A binder at this site had to cover exposed nonpolar side chains while accommodating the acidic and basic residues among them. The target was a death-on-curing family toxin of a type II toxin-antitoxin system from an unclassified Coraliomargarita, and the binder was a 120-residue nanobody.

Target sequence: MDEPLFLRVEDVEKLHTMSLQRFGGSEGLRDRNAFESAVHHPKNIFCYDQGDLFDMAAAYCVHIAQAQAFLDGNKRTGAASAIVFLDANGYPITGDSMRIHEALIAVATGEMDRAGVAALLRELTA

Starting nanobody: QVQLQESGGGLVQPGGSLRLSCAASGSISRIFESGWYRQAPGKQREQVATIIRSGSTYYADSVKGRFTISRDNAKNTVYLQMNSLKPEDTAVYYCNALSLSGVILDEPSWGQGTQVTVSS

This is the structural model for those sequences.
């Protein structure tokens, strides 16, 4: 597969700022290294894990949410990053995006893994 | 660049309805998200409703069930149908558009605002 268009750290920071404007919450980044590592995970999947676009989008979702690098908006920023990544690479979300947030709650409780998030994202772009 | 022109504001009694329109022109093919925001006197601007280009929508809790955002792609126009209006809906309503160039977010484009006044 051709190399996807990946989000840069500053692109995800803009998505986080917008999430706070939309839904409220406190500004603040408590762990820049964790944040940057999470943003780079999807490229590692492309380079080393032979994953597809949906595996990469799920990595944005899950790793940004789990990094907990911001004071608020981690799950919403993860979801927004996945949505933008898929849209920019030709797979716009057409289903109910609230299901992504529900899936990230399930990931946090151990009820779902990244592969499950990837499967959901495939369903939402069908 | 995207230019936005709002219309449809006015004075209405409680329980009434208004439909706001936001006509977009310019570089409209890159618009990823369009939205309606409002600002009441002495308050911060708040999100009311958004629609992304694939059709998925969001509503603030305070307007769910009363307001509907929609889009007419042929006219490049986004609408906000406001039903069951209350005095607390009084505000200047702004539309915006967020454009993407690949994954790069442009600065949001904003309309000039249209006044909605709900009073008895």

All structures and outcomes were computed, and none was confirmed by experiment. Numbering is sequential along each chain, following no antibody scheme, and residues belong to the binder unless labelled as the target's.

Trial 1 made Ile52Val/Arg53Asp/Tyr58Phe in CDR2, where Ile52 grazed target Ile83, Arg53 formed a salt bridge with target Asp87, and Tyr58 rested on target Phe23. Predicted binding, given these replacements, dropped. No reliable pose emerged, perhaps because an acid now faced an acid.

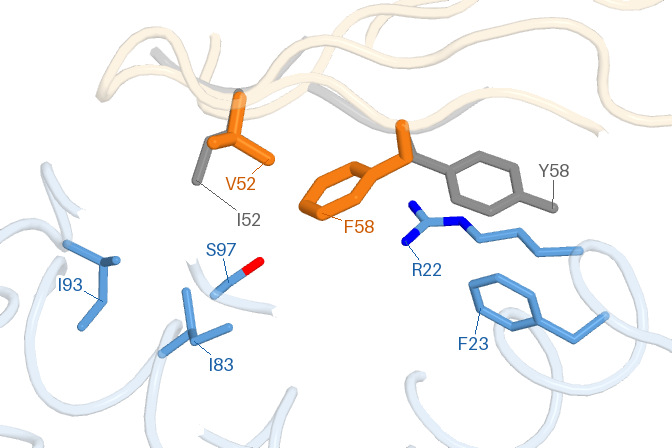
Tyr58Phe/Ile52Val is overlaid on the earlier pose near target Phe23 and Ile83, with old side chains gray, new ones orange and target residues blue. Each close-up shows one of several predicted models, with close polar atoms joined by dashes; the discussion ignores those that don't recur across predictions.

Trial 2 made Ile52Arg/Ser54Asp. Ile52 made little contact, whereas Ser54 touched target Pro92 and hydrogen-bonded to the backbone of target Ile93. Incorporating the pair was predicted to reduce affinity. The pose was uncertain, and two new charges may have suited this largely nonpolar patch poorly.

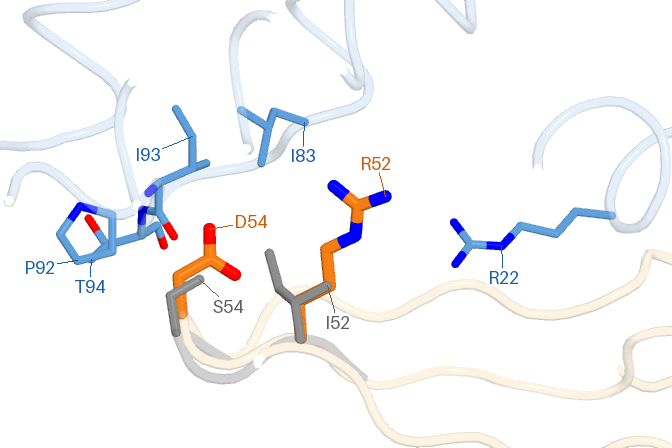
Ser54Asp/Ile52Arg is overlaid on the earlier pose near target Ile83, Pro92 and Ile93.

Trial 3 made Ser56Gln/Gly102Gln. Ser56 hydrogen-bonded to target Ser97, and Gly102 in CDR3 brushed target Leu5 and Ala88. The change hurt modelled binding. The binder could not be placed confidently, possibly because the glutamines needed more room.

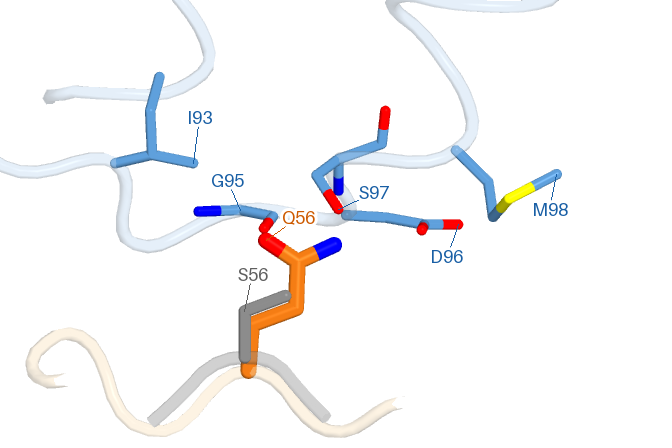
Ser56Gln is overlaid on the earlier pose near target Gly95 and Ser97.

Trial 4 made Tyr58Glu/Leu105Asn. Tyr58 contacted target Phe23, while Leu105 lay against target Lys14 and Leu15, with a backbone hydrogen bond to the lysine. Here, predicted binding suffered. No dependable pose resulted, and lost nonpolar contact was a plausible cause.

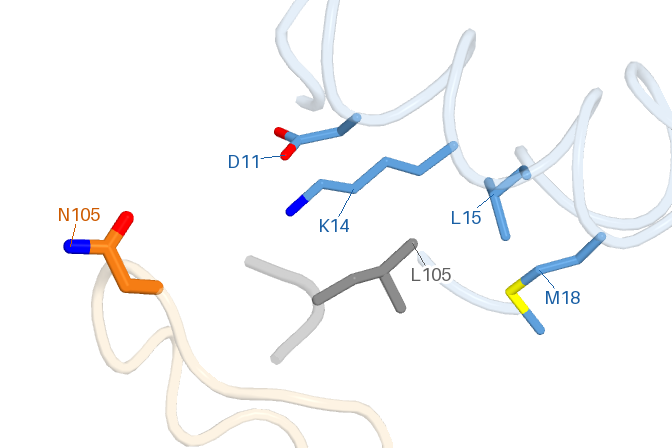
Leu105Asn is overlaid on the earlier pose near target Lys14 and Leu15.

Trial 5, still on the starting design, made Ile104Arg at a CDR3 position resting on target Arg8. Computed binding rose sharply, making this the best design so far. Arg104 stayed against target Arg8 despite their like charges. Elsewhere, Phe32 reached target Ile83, Ser56 bonded to the backbone of target Gly95, and Val103 left target Phe6. The local contacts did not explain so large a gain.

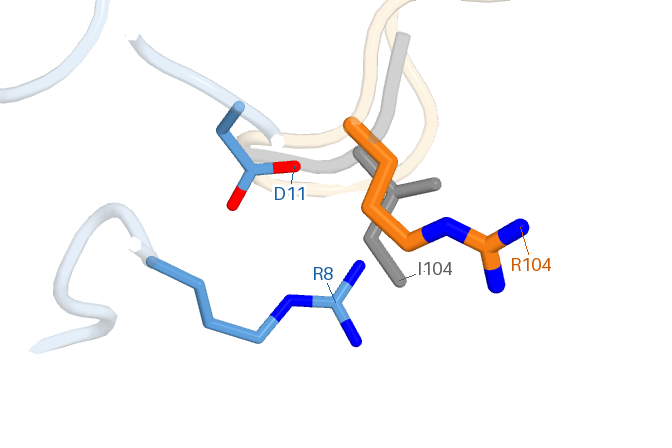
Ile104Arg is shown with target Arg8 and Asp11.

Trial 6 made Ser56Thr/Tyr58Phe. Ser56 bonded to the backbone of target Gly95, and Tyr58 now had no consistent partner. Incorporating both left expected affinity about the same, and neither was kept. Thr56 bonded to the backbone of target Ile93 instead and Phe58 remained unengaged, suggesting an even exchange.

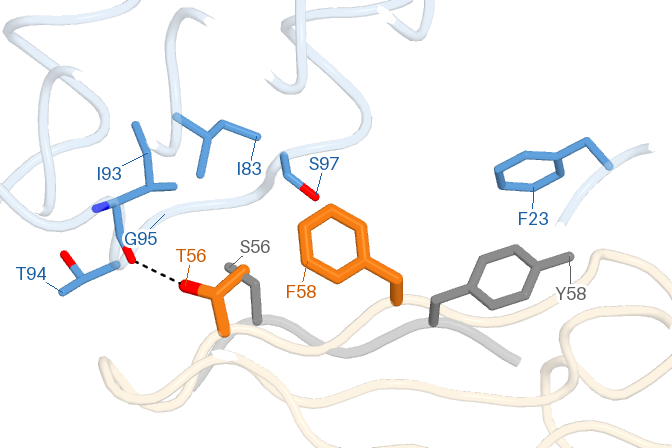
Ser56Thr/Tyr58Phe is shown with target Phe23, Ile93 and Gly95.

Trial 7 made Ile52Leu/Arg53Tyr/Val103Leu. Ile52 skimmed target Ile83 and Ile93, Arg53 paired with target Asp87, and Val103 covered target Leu5 and Leu7. The change hurt predicted binding badly. The pose was unresolved, and removal of the salt-bridging arginine probably contributed.

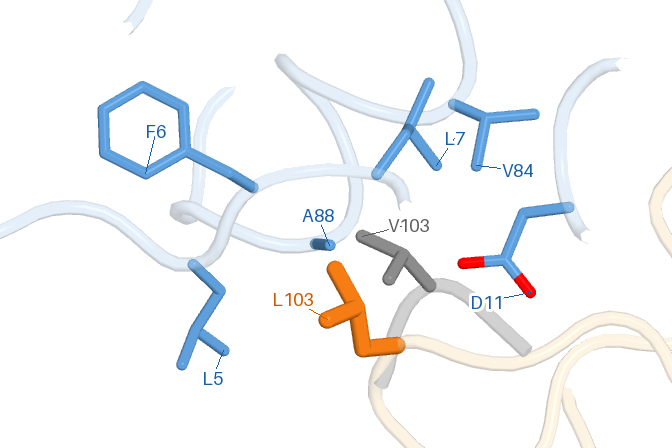
Val103Leu is shown with target Leu5 and Leu7.

Trial 8 made Arg53Glu alone, at the salt bridge to target Asp87. With this replacement, modelled binding suffered greatly. No reliable pose remained, consistent with attraction turning into repulsion between carboxylates.

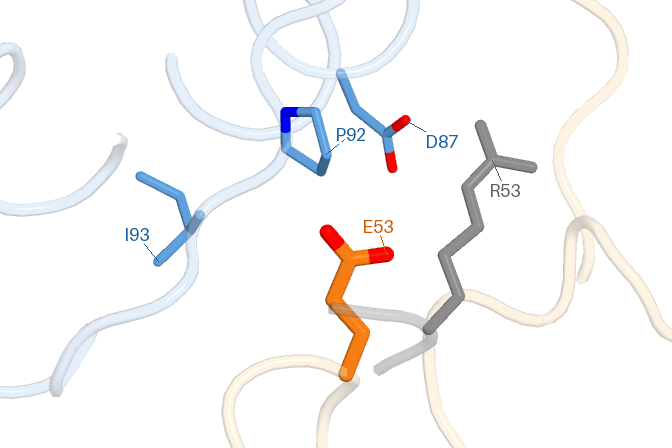
Arg53Glu is shown with target Asp87, Pro92 and Ile93.

Trial 9 made Tyr58Arg/Leu98Asn. Tyr58 lacked a stable contact, and Leu98 lay on target Met18. Predicted binding dropped steeply. Placement was uncertain, but a polar amide would probably cover methionine less well than leucine did.

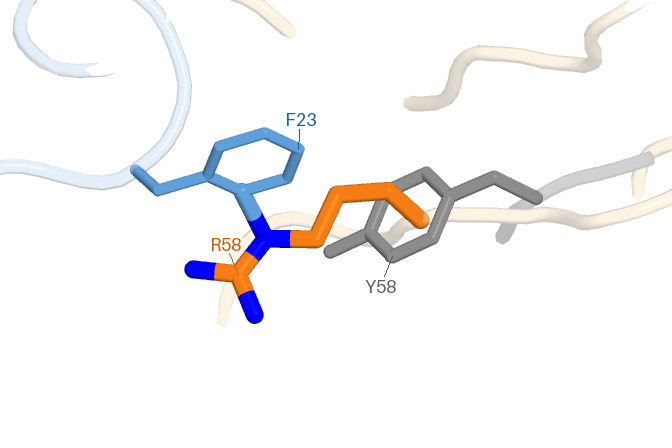
Tyr58Arg is shown with target Phe23.

Trial 10 made Ile52Leu/Leu100Arg/Val103Thr. Ile52 grazed target Ile83 and Ile93, Leu100 contacted target Val84, and Val103 covered target Leu5 and Leu7. Incorporating the three was predicted to boost affinity, and all were carried forward.

Arg100 lay against target Asp87 and Ala88, forming a salt bridge with the aspartate. Thr103, shaped like valine but bearing a hydroxyl, kept both leucine contacts and hydrogen-bonded to target Asp11. Leu52 remained peripheral. Elsewhere, Glu107 paired with target Lys14, and the backbones of Gln47 and target Arg22 bonded. The added polar pairing probably helped, although no replacement was tested alone.

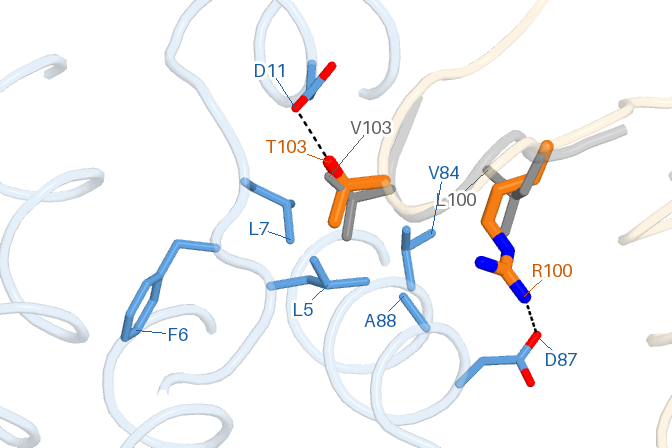
Val103Thr/Leu100Arg is shown with target Leu5, Leu7, Asp11 and Asp87.

Trial 11 made Arg104Tyr/Glu107Trp. Arg104 lay along target Arg8, and Glu107 formed a salt bridge with target Lys14. The change severely hurt computed binding. No clear pose was found, and bulky neutral rings may have been poor substitutes on this charged surface.

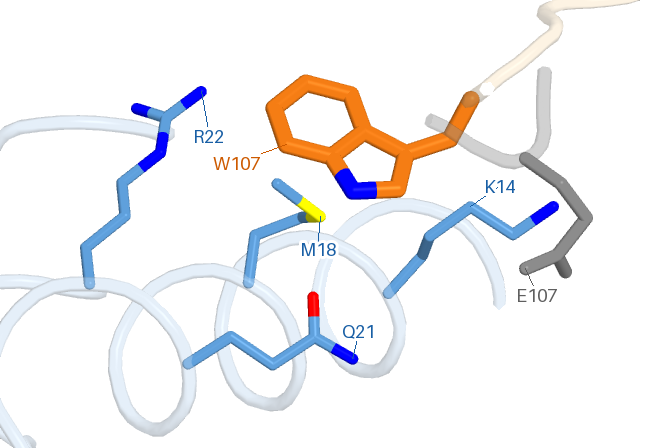
Glu107Trp is overlaid on the earlier pose near target Lys14 and Met18.

Trial 12 made Tyr58Glu/Leu105Met. Tyr58 by then touched target Phe23 and Met98, and Leu105 touched target Lys14 and Leu15. With this pair, predicted binding improved, giving a new best design so far.

Glu58 hydrogen-bonded to target Ser97 and His101 while still touching target Met98. Met105 kept the leucine's contacts and added target Val84 and Asp11, with a backbone hydrogen bond to the latter. Asn96 bonded to target Arg22 as Gln47 lost its bond there, and Thr103 switched its hydrogen bond from target Asp11 to the backbone of target Phe6. Since trial 4 also contained Tyr58Glu, the contrast suggested that position 105 needed a nonpolar side chain, although the parent designs differed.

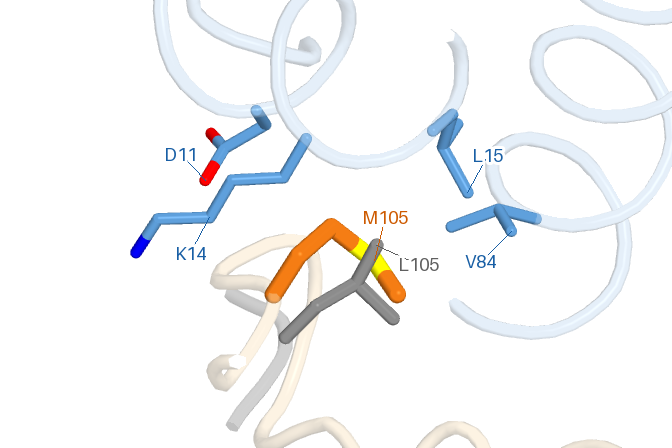
Leu105Met is shown with target Asp11, Lys14, Leu15 and Val84.

Trial 13 made Gly102Ile, where glycine only brushed target Ala88. Modelled binding dropped sharply, and the pose became unreliable. As with glutamine in trial 3, a large side chain may have crowded the site or restricted the loop's shape.

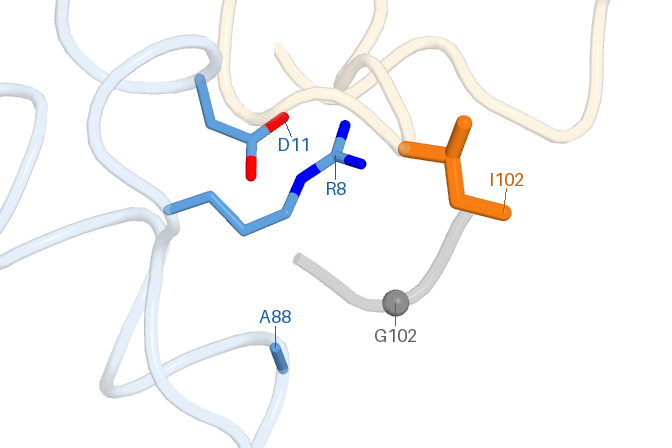
Gly102Ile is overlaid on the earlier pose near target Arg8, Asp11 and Ala88.

Trial 14 made Phe32Ile/Glu33Gly in CDR1. Phe32 covered target Ile83, Val84 and Asp87, and Glu33 formed a salt bridge with target Arg22. Incorporating both greatly reduced predicted affinity. The smaller residues scarcely reached the target and the binder shifted, with framework Tyr37 leaving target Arg22 and Arg45 meeting target Phe23. The new contacts apparently could not make up for the ring and the charge.

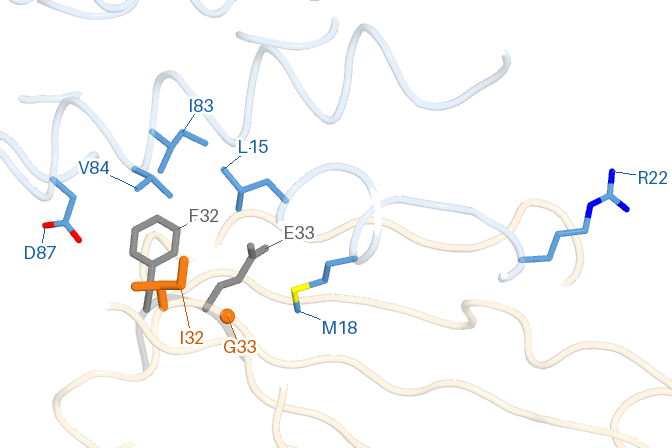
Phe32Ile/Glu33Gly is shown with target Arg22, Ile83, Val84 and Asp87.

Trial 15 made Glu33Leu/Ser56His. Glu33 paired with target Arg22, and Ser56 nestled against target Ile93 and Thr94 while bonding to the backbone of target Gly95. The change hurt expected binding considerably. His56 gained hydrogen bonds to target Ser97, and Leu33 touched target Met18 and Arg22. However, that arginine lost its salt bridge and its bonds to Tyr37 and Asn96, which probably outweighed the gains.

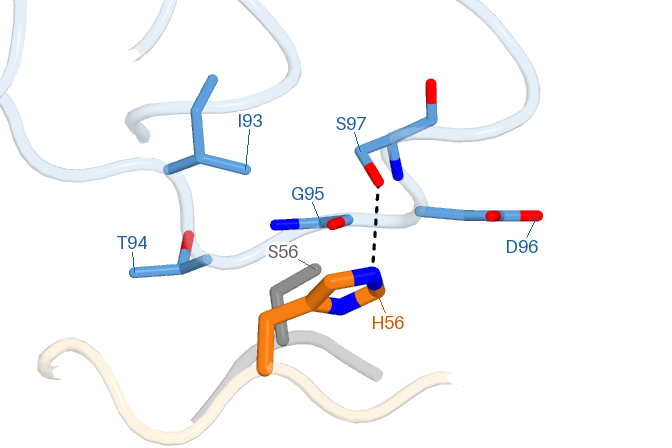
Ser56His is shown with target Gly95, Asp96 and Ser97.

Trial 16 made Leu52Ile/Glu107Pro/Pro108Ile, at residues contacting target Ile93, Lys14 and Met18, respectively. In this case, computed binding suffered. Ile108 still met the methionine, but Ile52 had no lasting contact and Pro107 could form no salt bridge. Ser56 also slipped off target Ile93 and Thr94. Any of these losses may have mattered.

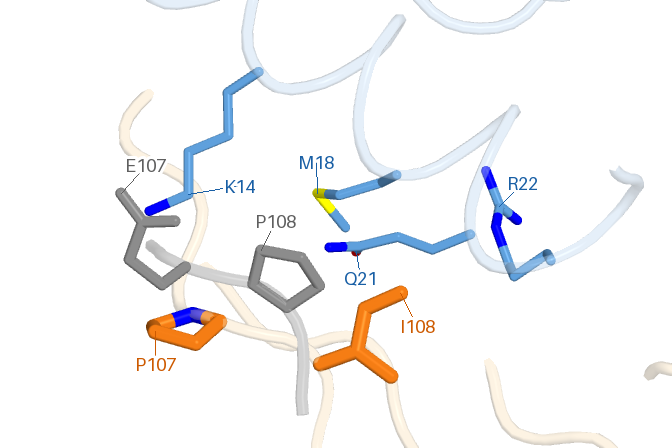
Pro108Ile/Glu107Pro is shown with target Lys14 and Met18.

Trial 17 made Ser54Leu, where serine hydrogen-bonded to the backbone of target Ile93. Predicted binding dropped steeply. Leu54 rested on target Pro92 and Thr94 without that bond, and Phe32 and Ser56 both lost packing. A small hydroxyl side chain probably let the binder sit closer.

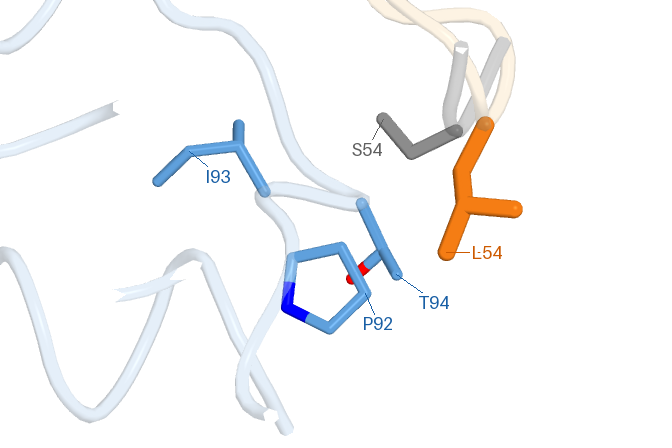
Ser54Leu is shown with target Pro92, Ile93 and Thr94.

Trial 18 made Arg104Ile/Pro108Lys. Arg104 lay along target Arg8 and by then also formed a salt bridge with target Asp11, while Pro108 touched target Met18. Incorporating the pair greatly reduced modelled affinity. No trustworthy pose remained, and undoing the replacement from trial 5 likely contributed.

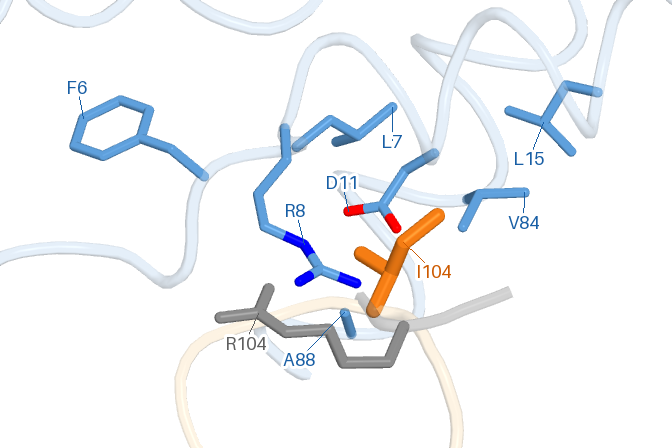
Arg104Ile is shown with target Arg8 and Asp11.

The best design overall came from trial 12 and carried Ile52Leu/Tyr58Glu/Leu100Arg/Val103Thr/Ile104Arg/Leu105Met. Its predicted binding was far better than that of the starting design, and its interface was modelled with moderate confidence.

Final nanobody: QVQLQESGGGLVQPGGSLRLSCAASGSISRIFESGWYRQAPGKQREQVATILRSGSTEYADSVKGRFTISRDNAKNTVYLQMNSLKPEDTAVYYCNALSRSGTRMDEPSWGQGTQVTVSS

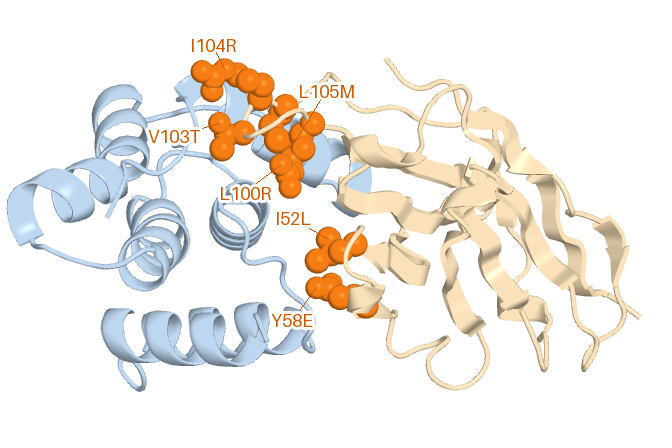
The final complex is shown with the target pale blue, the binder pale orange and side chains that differ from the start as orange spheres.

The predictions favored a binder that met the target's charges with opposite ones: Arg53 and Arg100 at target Asp87, Glu33 at target Arg22, Glu107 at target Lys14, and Arg104 at target Asp11. Only positions 53 and 104 among these were tested singly. Between the charges, they favored nonpolar cover from Phe32 over target Ile83 and Val84, Leu98 and Pro108 over target Met18, and Met105 over target Leu15. Small hydroxyl side chains at positions 54, 56 and 103 suited the backbone of the target's loops, and Glu58 found polar partners in target Ser97 and His101. The predictions disfavored an acid at position 53, bulk at 54 or 102, and combinations that removed salt bridges or put asparagine at 98 or 105.